# Shaping a minibinder against a BLUF domain protein

A phenylalanine on a helix of the target, a BLUF domain-containing protein from Polymorphobacter, lies amid the side chains of an 89-residue minibinder. Around it stretches a largely nonpolar surface of helix and strand, edged with acidic residues. Every structure and outcome here is computed, and none rests on a binding measurement.

Target sequence: MIQLAYRSTSIVDDGSSTFFITLAEIFEKSLINNAKRKITGVLAFNSGRFVQILEGAASDVDPMLATITTDRRHSGIHIMSRQSVGARSFGAWSMAFVGGGTSAGTIMNLLAECDPSSDAYRTAIGGLAKCIG

Starting binder: MEKKFKPIIDVLESFLKNASDSEESKKVKRKAKRMIHSLRKRYDKDDKKLRKEILKFLKELAKFYSDTNNSKEREAFKEFYFSIMSILA

Predicted starting complex, target first:
């Protein structure tokens, strides 16, 4: 089982109807599709930037990333990590959402800066999970 | 299934308290009140169906509140939207 994390930048202004309509559609589709494939994860958004974490079998997660990479609704996709994991960090959610908030923004920055093999990265993953609901 | 509707109703009611009284806002307020009534009456076991209805409602509100010249209303809607999305997870 792998955990894949990437960051990206929203192309669409987060005050526009296009942004909100598109995000709702992505979220709804992710809930349905992820449940079918036993993919779990979180989508975080703060200040024009996304972090998404996906957990599941490599055969399910890797094609999802390929689809995401060709999506014109964001740019500057950067893979932060792709690691084998023994347990899910977001196993309760087919797709959780974290939007806004100072703590989530700080955690998103830590994830982008830390070595994925570090204790600091693992702590930041746990911190992001605590920001969910 | 978790009783998600109470937190969503609270967020909707708070949003309605802070919404302006303009003629354009009156239609949105009526839709929000109908959503609140529906949520209060439904101990519905089909969360997927209700989630779809709530997401449709958010998209309708986005069309109204996007591109408004009132930056305070735009930020309030954004906070409301993110709160609802987080609860629906």
């Amino acid at each position: 089982m792998i955990q894949l994390a990437y960051r990206s930048t929203s192309i669409v202004d987060d005050g526009s109807s296009t942004f909100f309509i598109t995000l709702a559609e992505i979220f709804e589709k992710s809930l349905i599709n992820n449940a079918k494939r036993k993919i779990t994860g979180v989508l975080a958004f703060n200040s024009g930037r996304f972090v998404q974490i996906l957990e599941g079998a490599a055969s399910d997660v890797d094609p999802m990333l390929a689809t995401i990479t060709t999506d014109r609704r964001h740019s500057g996709i950067h893979i932060m990590s792709r690691q084998s994991v023994g347990a899910r960090s977001f196993g309760a959610w087919s797709m959780a959402f974290v939007g806004g908030g100072t703590s989530a923004g700080t955690i998103m920055n830590l994830l982008a800066e830390c070595d994925p093999s570090s204790d600091a990265y693992r702590t930041a993953i746990g911190g992001l999970a605590k920001c969910i609901g | 299934m978790e009783k998600k509707f109470k937190p969503i109703i609270d967020v909707l009611e708070s949003f309605l308290k802070n919404a302006s009284d303009s003629e354009e806002s009156k239609k949105v307020k009526r839709k929000a009140k109908r959503m609140i009534h529906s949520l209060r009456k439904r101990y519905d076991k089909d969360d997927k169906k209700l989630r779809k209805e709530i997401l449709k409602f958010l998209k309708e509100l986005a069309k109204f509140y996007s591109d408004t010249n009132n930056s305070k209303e735009r930020e309030a809607f954004k906070e409301f939207y993110f709160s609802i999305m987080s609860i629906l997870a």

That phenylalanine is the target's F20. The binder's helix 3 runs along target residues S16 to L31, while its helix 4 covers F19, F20, L23 and F27 and reaches the strand bearing F97. Each trial mutates the binder and is compared with the reference, the best design up to that point.

## Trial 1: R51E

With R51E, the binder is predicted to hold the target more loosely. R51, on helix 3, rests against the target's L31, which glutamate only grazes. The shorter side chain probably covers less of the leucine, and its charge may be unwelcome on this acidic face.

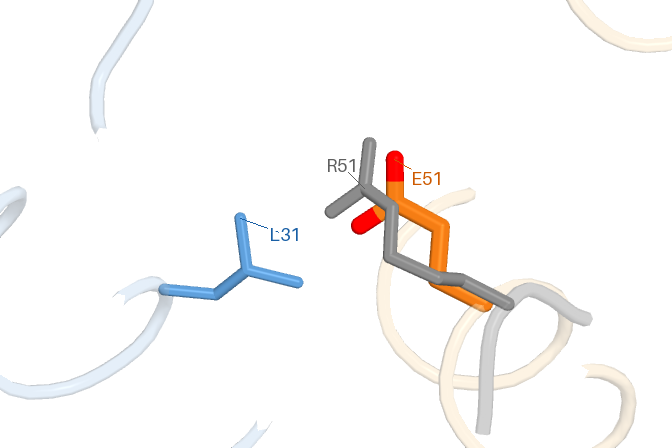
R51E beside the target's L31, with the old side chain in gray, the new one in orange and target residues in blue. The close-ups each come from a single predicted structure, whose polar contacts are dashed; the description keeps to bonds found in a majority of the models.

## Trial 2: K52Y and K59F

Introduced into the reference, K52Y and K59F produce a large loss in predicted binding. On helix 3, K52 only brushes the target's E28, whereas K59 lies across I21 and A24 and forms a salt bridge with E25. Phenylalanine cannot pair with that charge, but the variant has no reliable modelled position, so the cause stays uncertain.

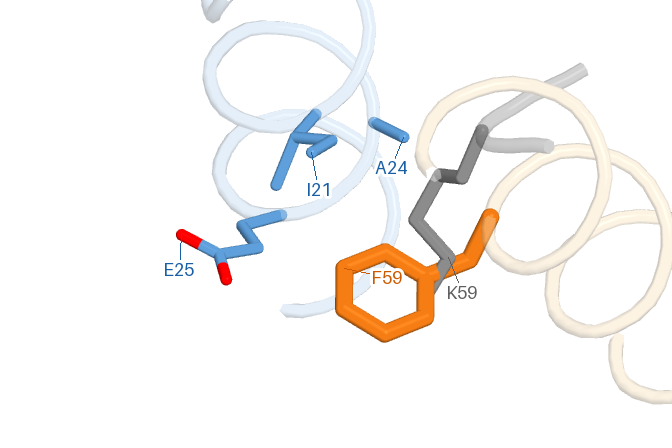
K59F with the target's I21, A24 and E25.

## Trial 3: L88M

L88M appears neutral for computed binding. Leucine and methionine at this helix 4 position both lean on the target's F27, which seems to accept either nonpolar shape. The reference keeps L88.

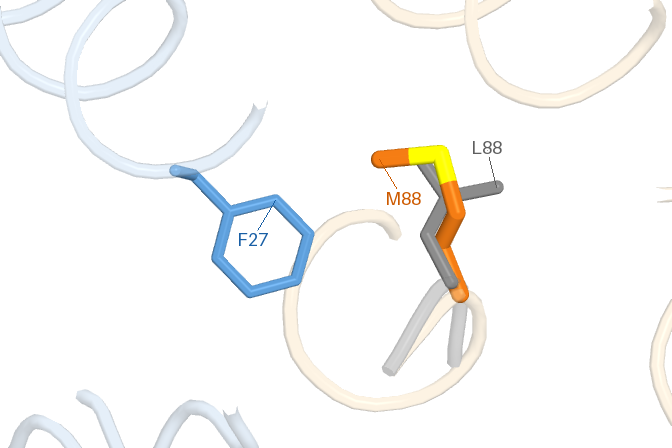
L88M with the target's F27.

## Trial 4: Y81F

Y81F raises the predicted affinity. Y81, on helix 4, contacts the target's F20 and L23 and hydrogen-bonds to the backbone at F20 and A24. Phenylalanine gives up those bonds and L23, lying against F20 and A24, while the binder's M85 gains contact with A24 and its A89 with F27.

A buried hydroxyl must shed its water, and a helical backbone already has hydrogen-bond partners, so the plain ring may be the better fit. Y81F joins the reference.

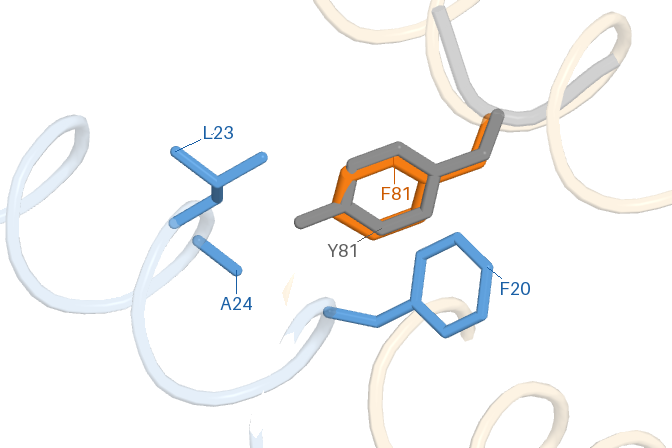
Y81F with the target's F20, L23 and A24.

## Trial 5: A89L

The A89L variant is predicted to be a much weaker binder than the reference. Alanine, in the loop ending the binder, touches the target's F27 and A96. Leucine trades F27 for W93, and the binder's M85 loses A24, suggesting that extra bulk here unseats the end of helix 4.

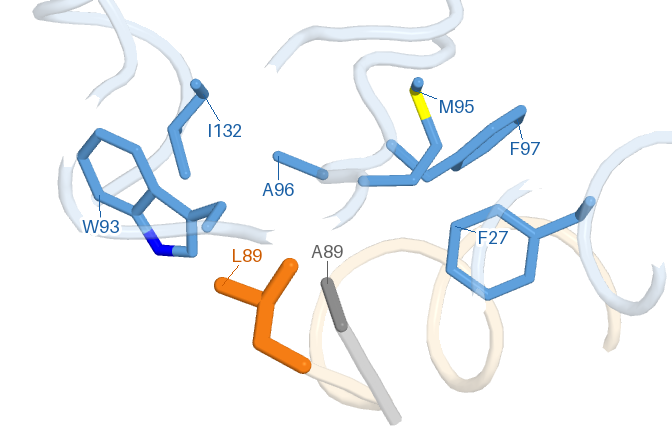
A89L with the target's F27, W93, A96 and F97.

## Trial 6: M85L

Modelled binding deteriorates after M85L. From helix 4, methionine reaches the target's L23, A24, F27 and F97, and leucine keeps all but A24. A flexible, unbranched chain probably fills this hollow better.

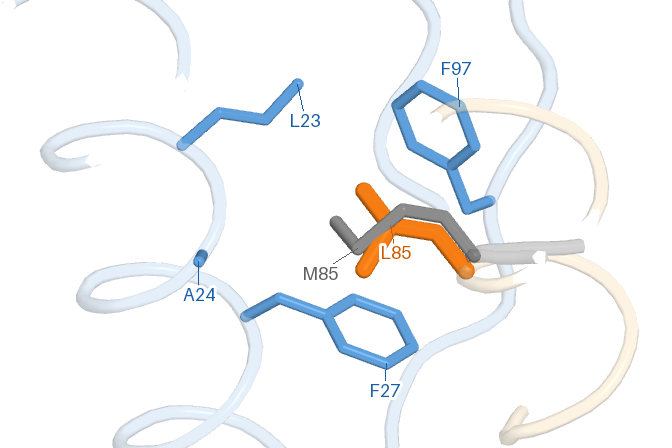
M85L with the target's L23, A24, F27 and F97.

## Trial 7: L55D and F82H

With L55D and F82H, the binder is expected to bind far more loosely. L55 on helix 3 covers the target's F27 and E28, and F82 on helix 4 covers F19, F97 and G99. No dependable complex emerges for the variant. Both mutations bring polarity to largely nonpolar surfaces, so either could be responsible.

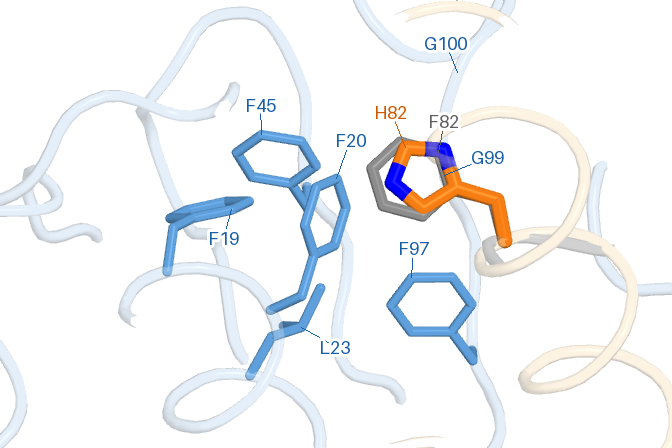
F82H with the target's F19, F45, F97 and G99.

## Trial 8: Y65A

Introduced into the reference, Y65A produces a steep loss in predicted binding. Neither side chain at this helix 3 position touches the target consistently, so direct contacts do not explain the result. The binder's L55 does lose the target's F27, and its A62 loses F20, hinting that the tyrosine supports the binder's own shape.

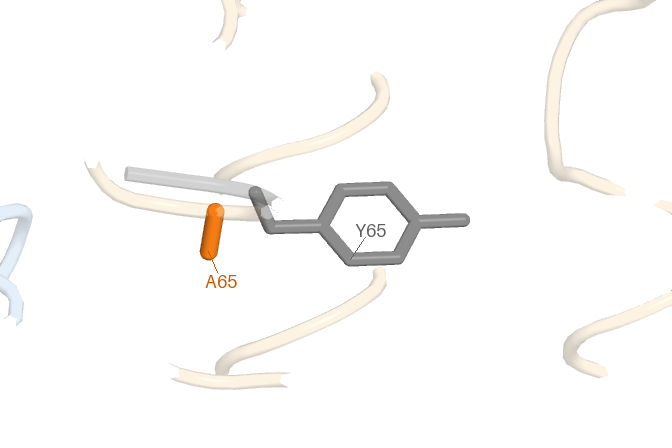
Y65A, with no target residue close enough to be drawn.

## Trial 9: K59Y and S66D

K59Y with S66D appears to compromise computed binding. Tyrosine keeps the target's I21 but replaces the E25 salt bridge with a hydrogen bond. Farther along helix 3, S66 bonds to the target backbone at S16 and S17, while aspartate holds only S17. The binder shifts, losing contacts with F20 and F27, and neither mutation can be singled out.

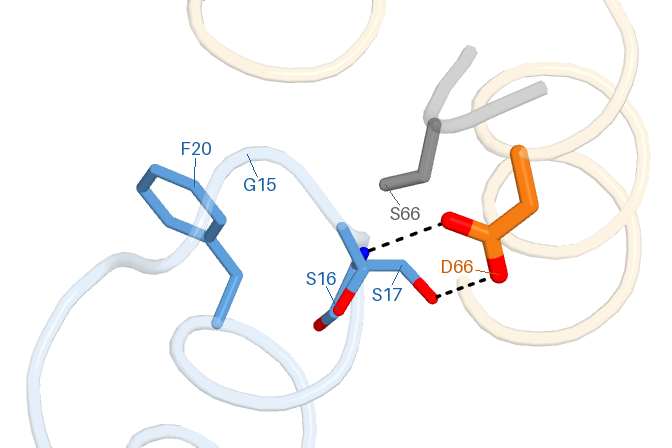
S66D with the target's G15, S16, S17 and F20.

## Trial 10: S66Q

S66Q lowers the predicted affinity. Glutamine still touches the target's S17 but loses serine's backbone hydrogen bonds. As aspartate also lets go of S16, this corner may suit a small polar group best.

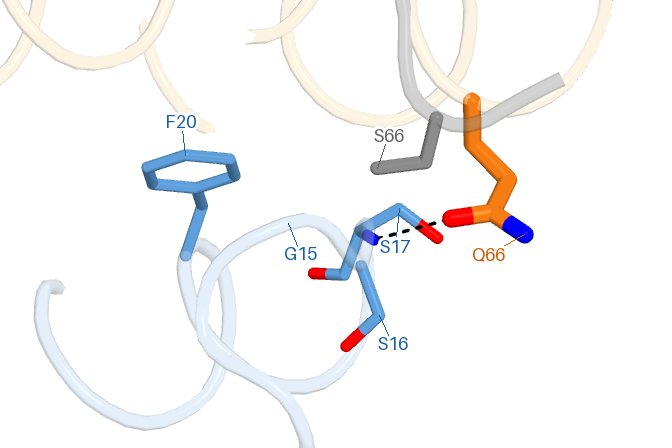
S66Q with the target's G15, S16, S17 and F20.

## Trial 11: L55R and F77T

The variant carrying L55R and F77T is predicted to bind far more weakly than the reference, and it cannot be placed reliably on the target. Arginine puts a charge where leucine meets the target's F27, and threonine removes a helix 4 ring that lies against F20. Losing either nonpolar contact could account for the drop.

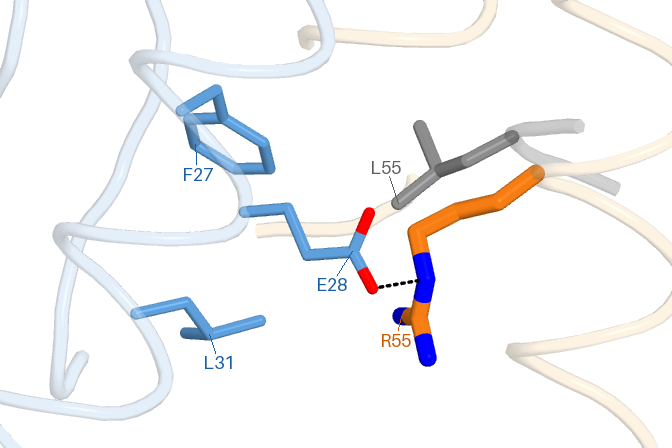
L55R with the target's F27, E28 and L31.

## Trial 12: L55F and A89S

Modelled binding improves after L55F and A89S. Phenylalanine retains leucine's contacts with the target's F27 and E28 and extends to L31. Serine gives up F27, stays beside A96 and adds a hydrogen bond to the backbone of F97.

Broader nonpolar cover and a small polar partner for the strand are both plausible gains, though their shares cannot be separated. Both mutations enter the reference.

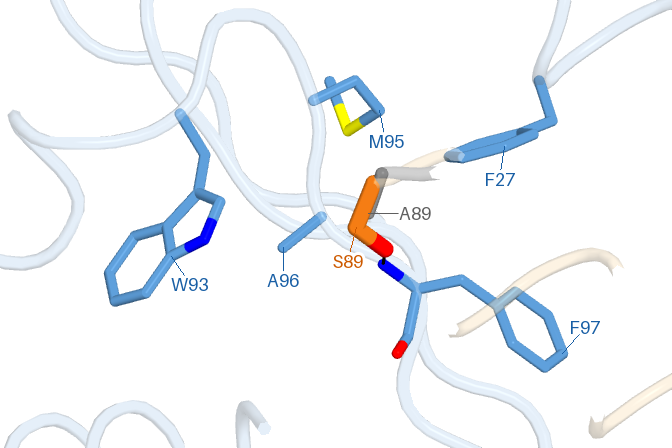
A89S with the target's F27, A96 and F97.

## Trial 13: K59Y and S86N

With K59Y and S86N, the binder is predicted to hold the target less tightly. Tyrosine spreads over the target's I21, A24 and E25 and hydrogen-bonds to E28, but the E25 salt bridge disappears. Position 86, on helix 4, only skims F97 before and after. The binder's R74 also loses the target's D13, S16 and F20, so lost charge pairing may contribute.

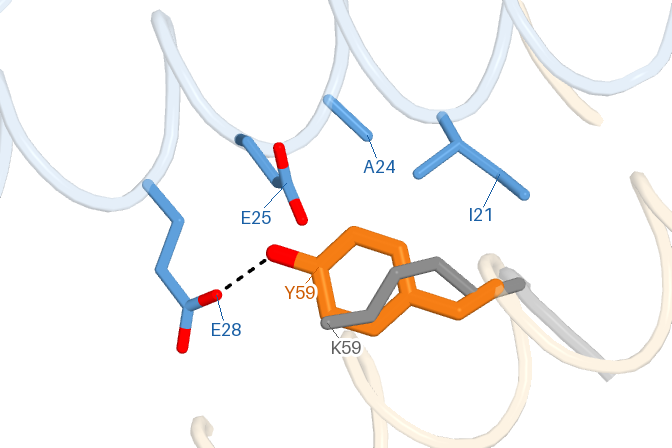
K59Y with the target's I21, A24, E25 and E28.

## Trial 14: K63Y and F82L

Introduced into the reference, K63Y and F82L produce a loss in predicted binding. On helix 3, tyrosine touches the target's I21 just as lysine does. Leucine keeps F97 and gains F45 but leaves F19 and G99. Losing the broad ring is a plausible cause, although it is not tested alone.

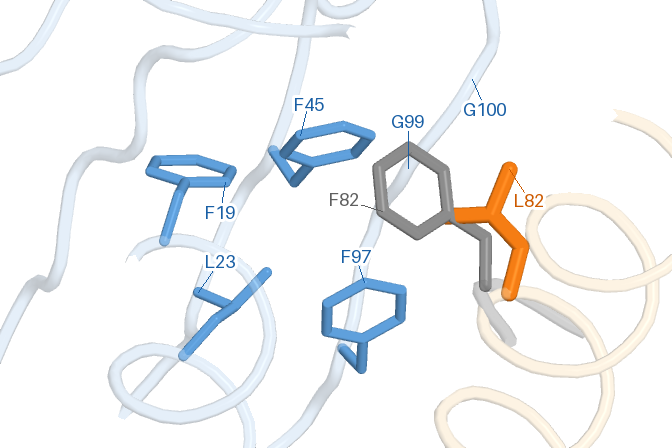
F82L with the target's F19, F45, F97 and G99.

## Trial 15: D67Q and L88G

D67Q with L88G appears to compromise computed binding severely. D67, in the loop after helix 3, hydrogen-bonds to the side chain and backbone of the target's S17, whereas glutamine makes no lasting contact. L88 now only grazes F27 and L31, and glycine only L31, but glycine may also destabilize helix 4. Either mutation could matter.

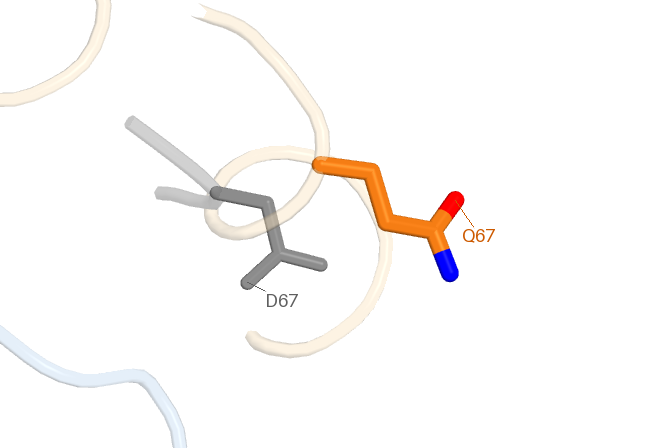
D67Q, with the old binder laid onto the new pose and no target residue close enough to be drawn.

## Trial 16: A62G

A62G sharply lowers the predicted affinity. Alanine's methyl group on helix 3 sits against the target's F20, which glycine scarcely reaches, and the binder's salt bridges from K59 to E25 and from R74 to D13 are lost. Removing the methyl probably both opens a gap and loosens the helix.

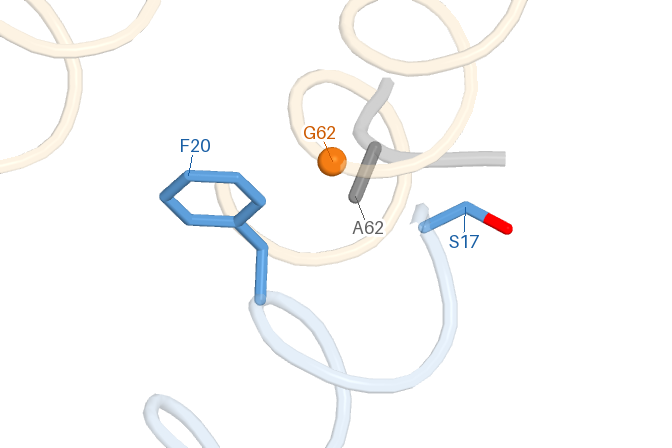
A62G with the target's S17 and F20.

## Trial 17: K59L and T68P

The variant with K59L and T68P is expected to be a far weaker binder than the reference. Leucine loses the target's I21 and E25, merely brushing A24 and E28. Position 68 has no persistent target contact either way, though proline could distort its loop. The lost salt bridge is a candidate cause, but the pairing leaves this open.

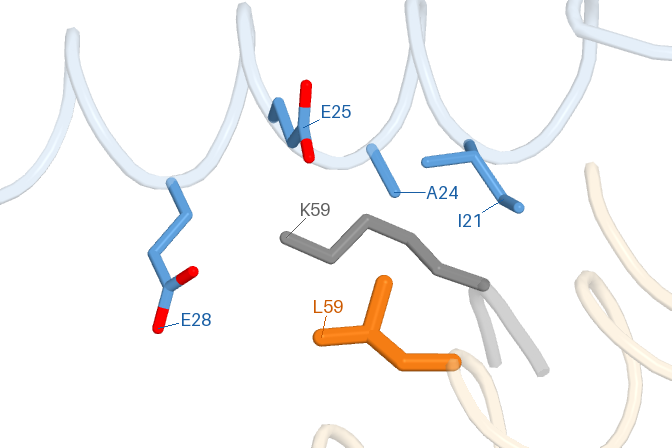
K59L with the target's I21, A24, E25 and E28.

## What the target wants from a binder

The best design comes from trial 12 and carries L55F, Y81F and A89S. It is predicted to bind better than the starting design, with a confidently modelled interface.

Final binder: MEKKFKPIIDVLESFLKNASDSEESKKVKRKAKRMIHSLRKRYDKDDKKLRKEIFKFLKELAKFYSDTNNSKEREAFKEFFFSIMSILS

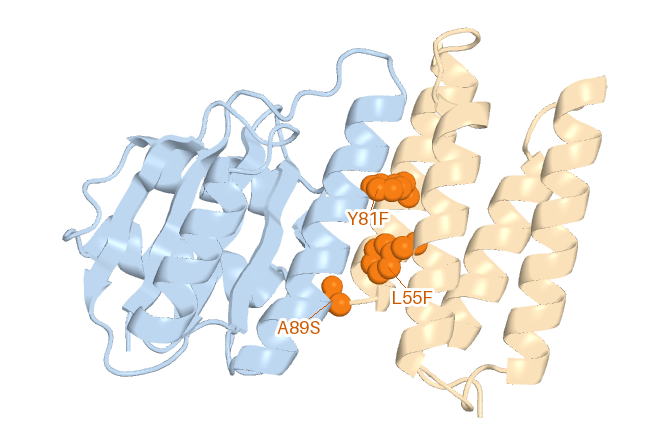
The whole final complex, with the target in pale blue, the binder in pale orange and side chains that differ from the start as orange spheres.

The predictions favor a closely fitted nonpolar center. The binder's A62, F77 and F81 surround the target's F20, with phenylalanine preferred over tyrosine at 81. Flexible M85 spans the target's L23, A24, F27 and F97, while the binder's F55 covers F27 and L31 and its F82 covers F19 and F97.

At the rim, they favor positive charges and compact polar groups. The binder's K59 pairs with the target's E25, and its R74 and K78 with D13. Binder residues S66 and D67 sit near the target's F20 and S17, and S89 bonds to the backbone of F97. Every variant replacing K59 fares worse, although each carries a second mutation, a caveat that also applies to the evidence at 55, 67, 77 and 82 and for serine at 89.

The predictions argue against glutamate at binder position 51, glycine at 62, glutamine at 66, leucine at 85 or 89 and, less certainly, charged or polar groups in the nonpolar center. They also favor keeping Y65, even though it makes no consistent contact with the target.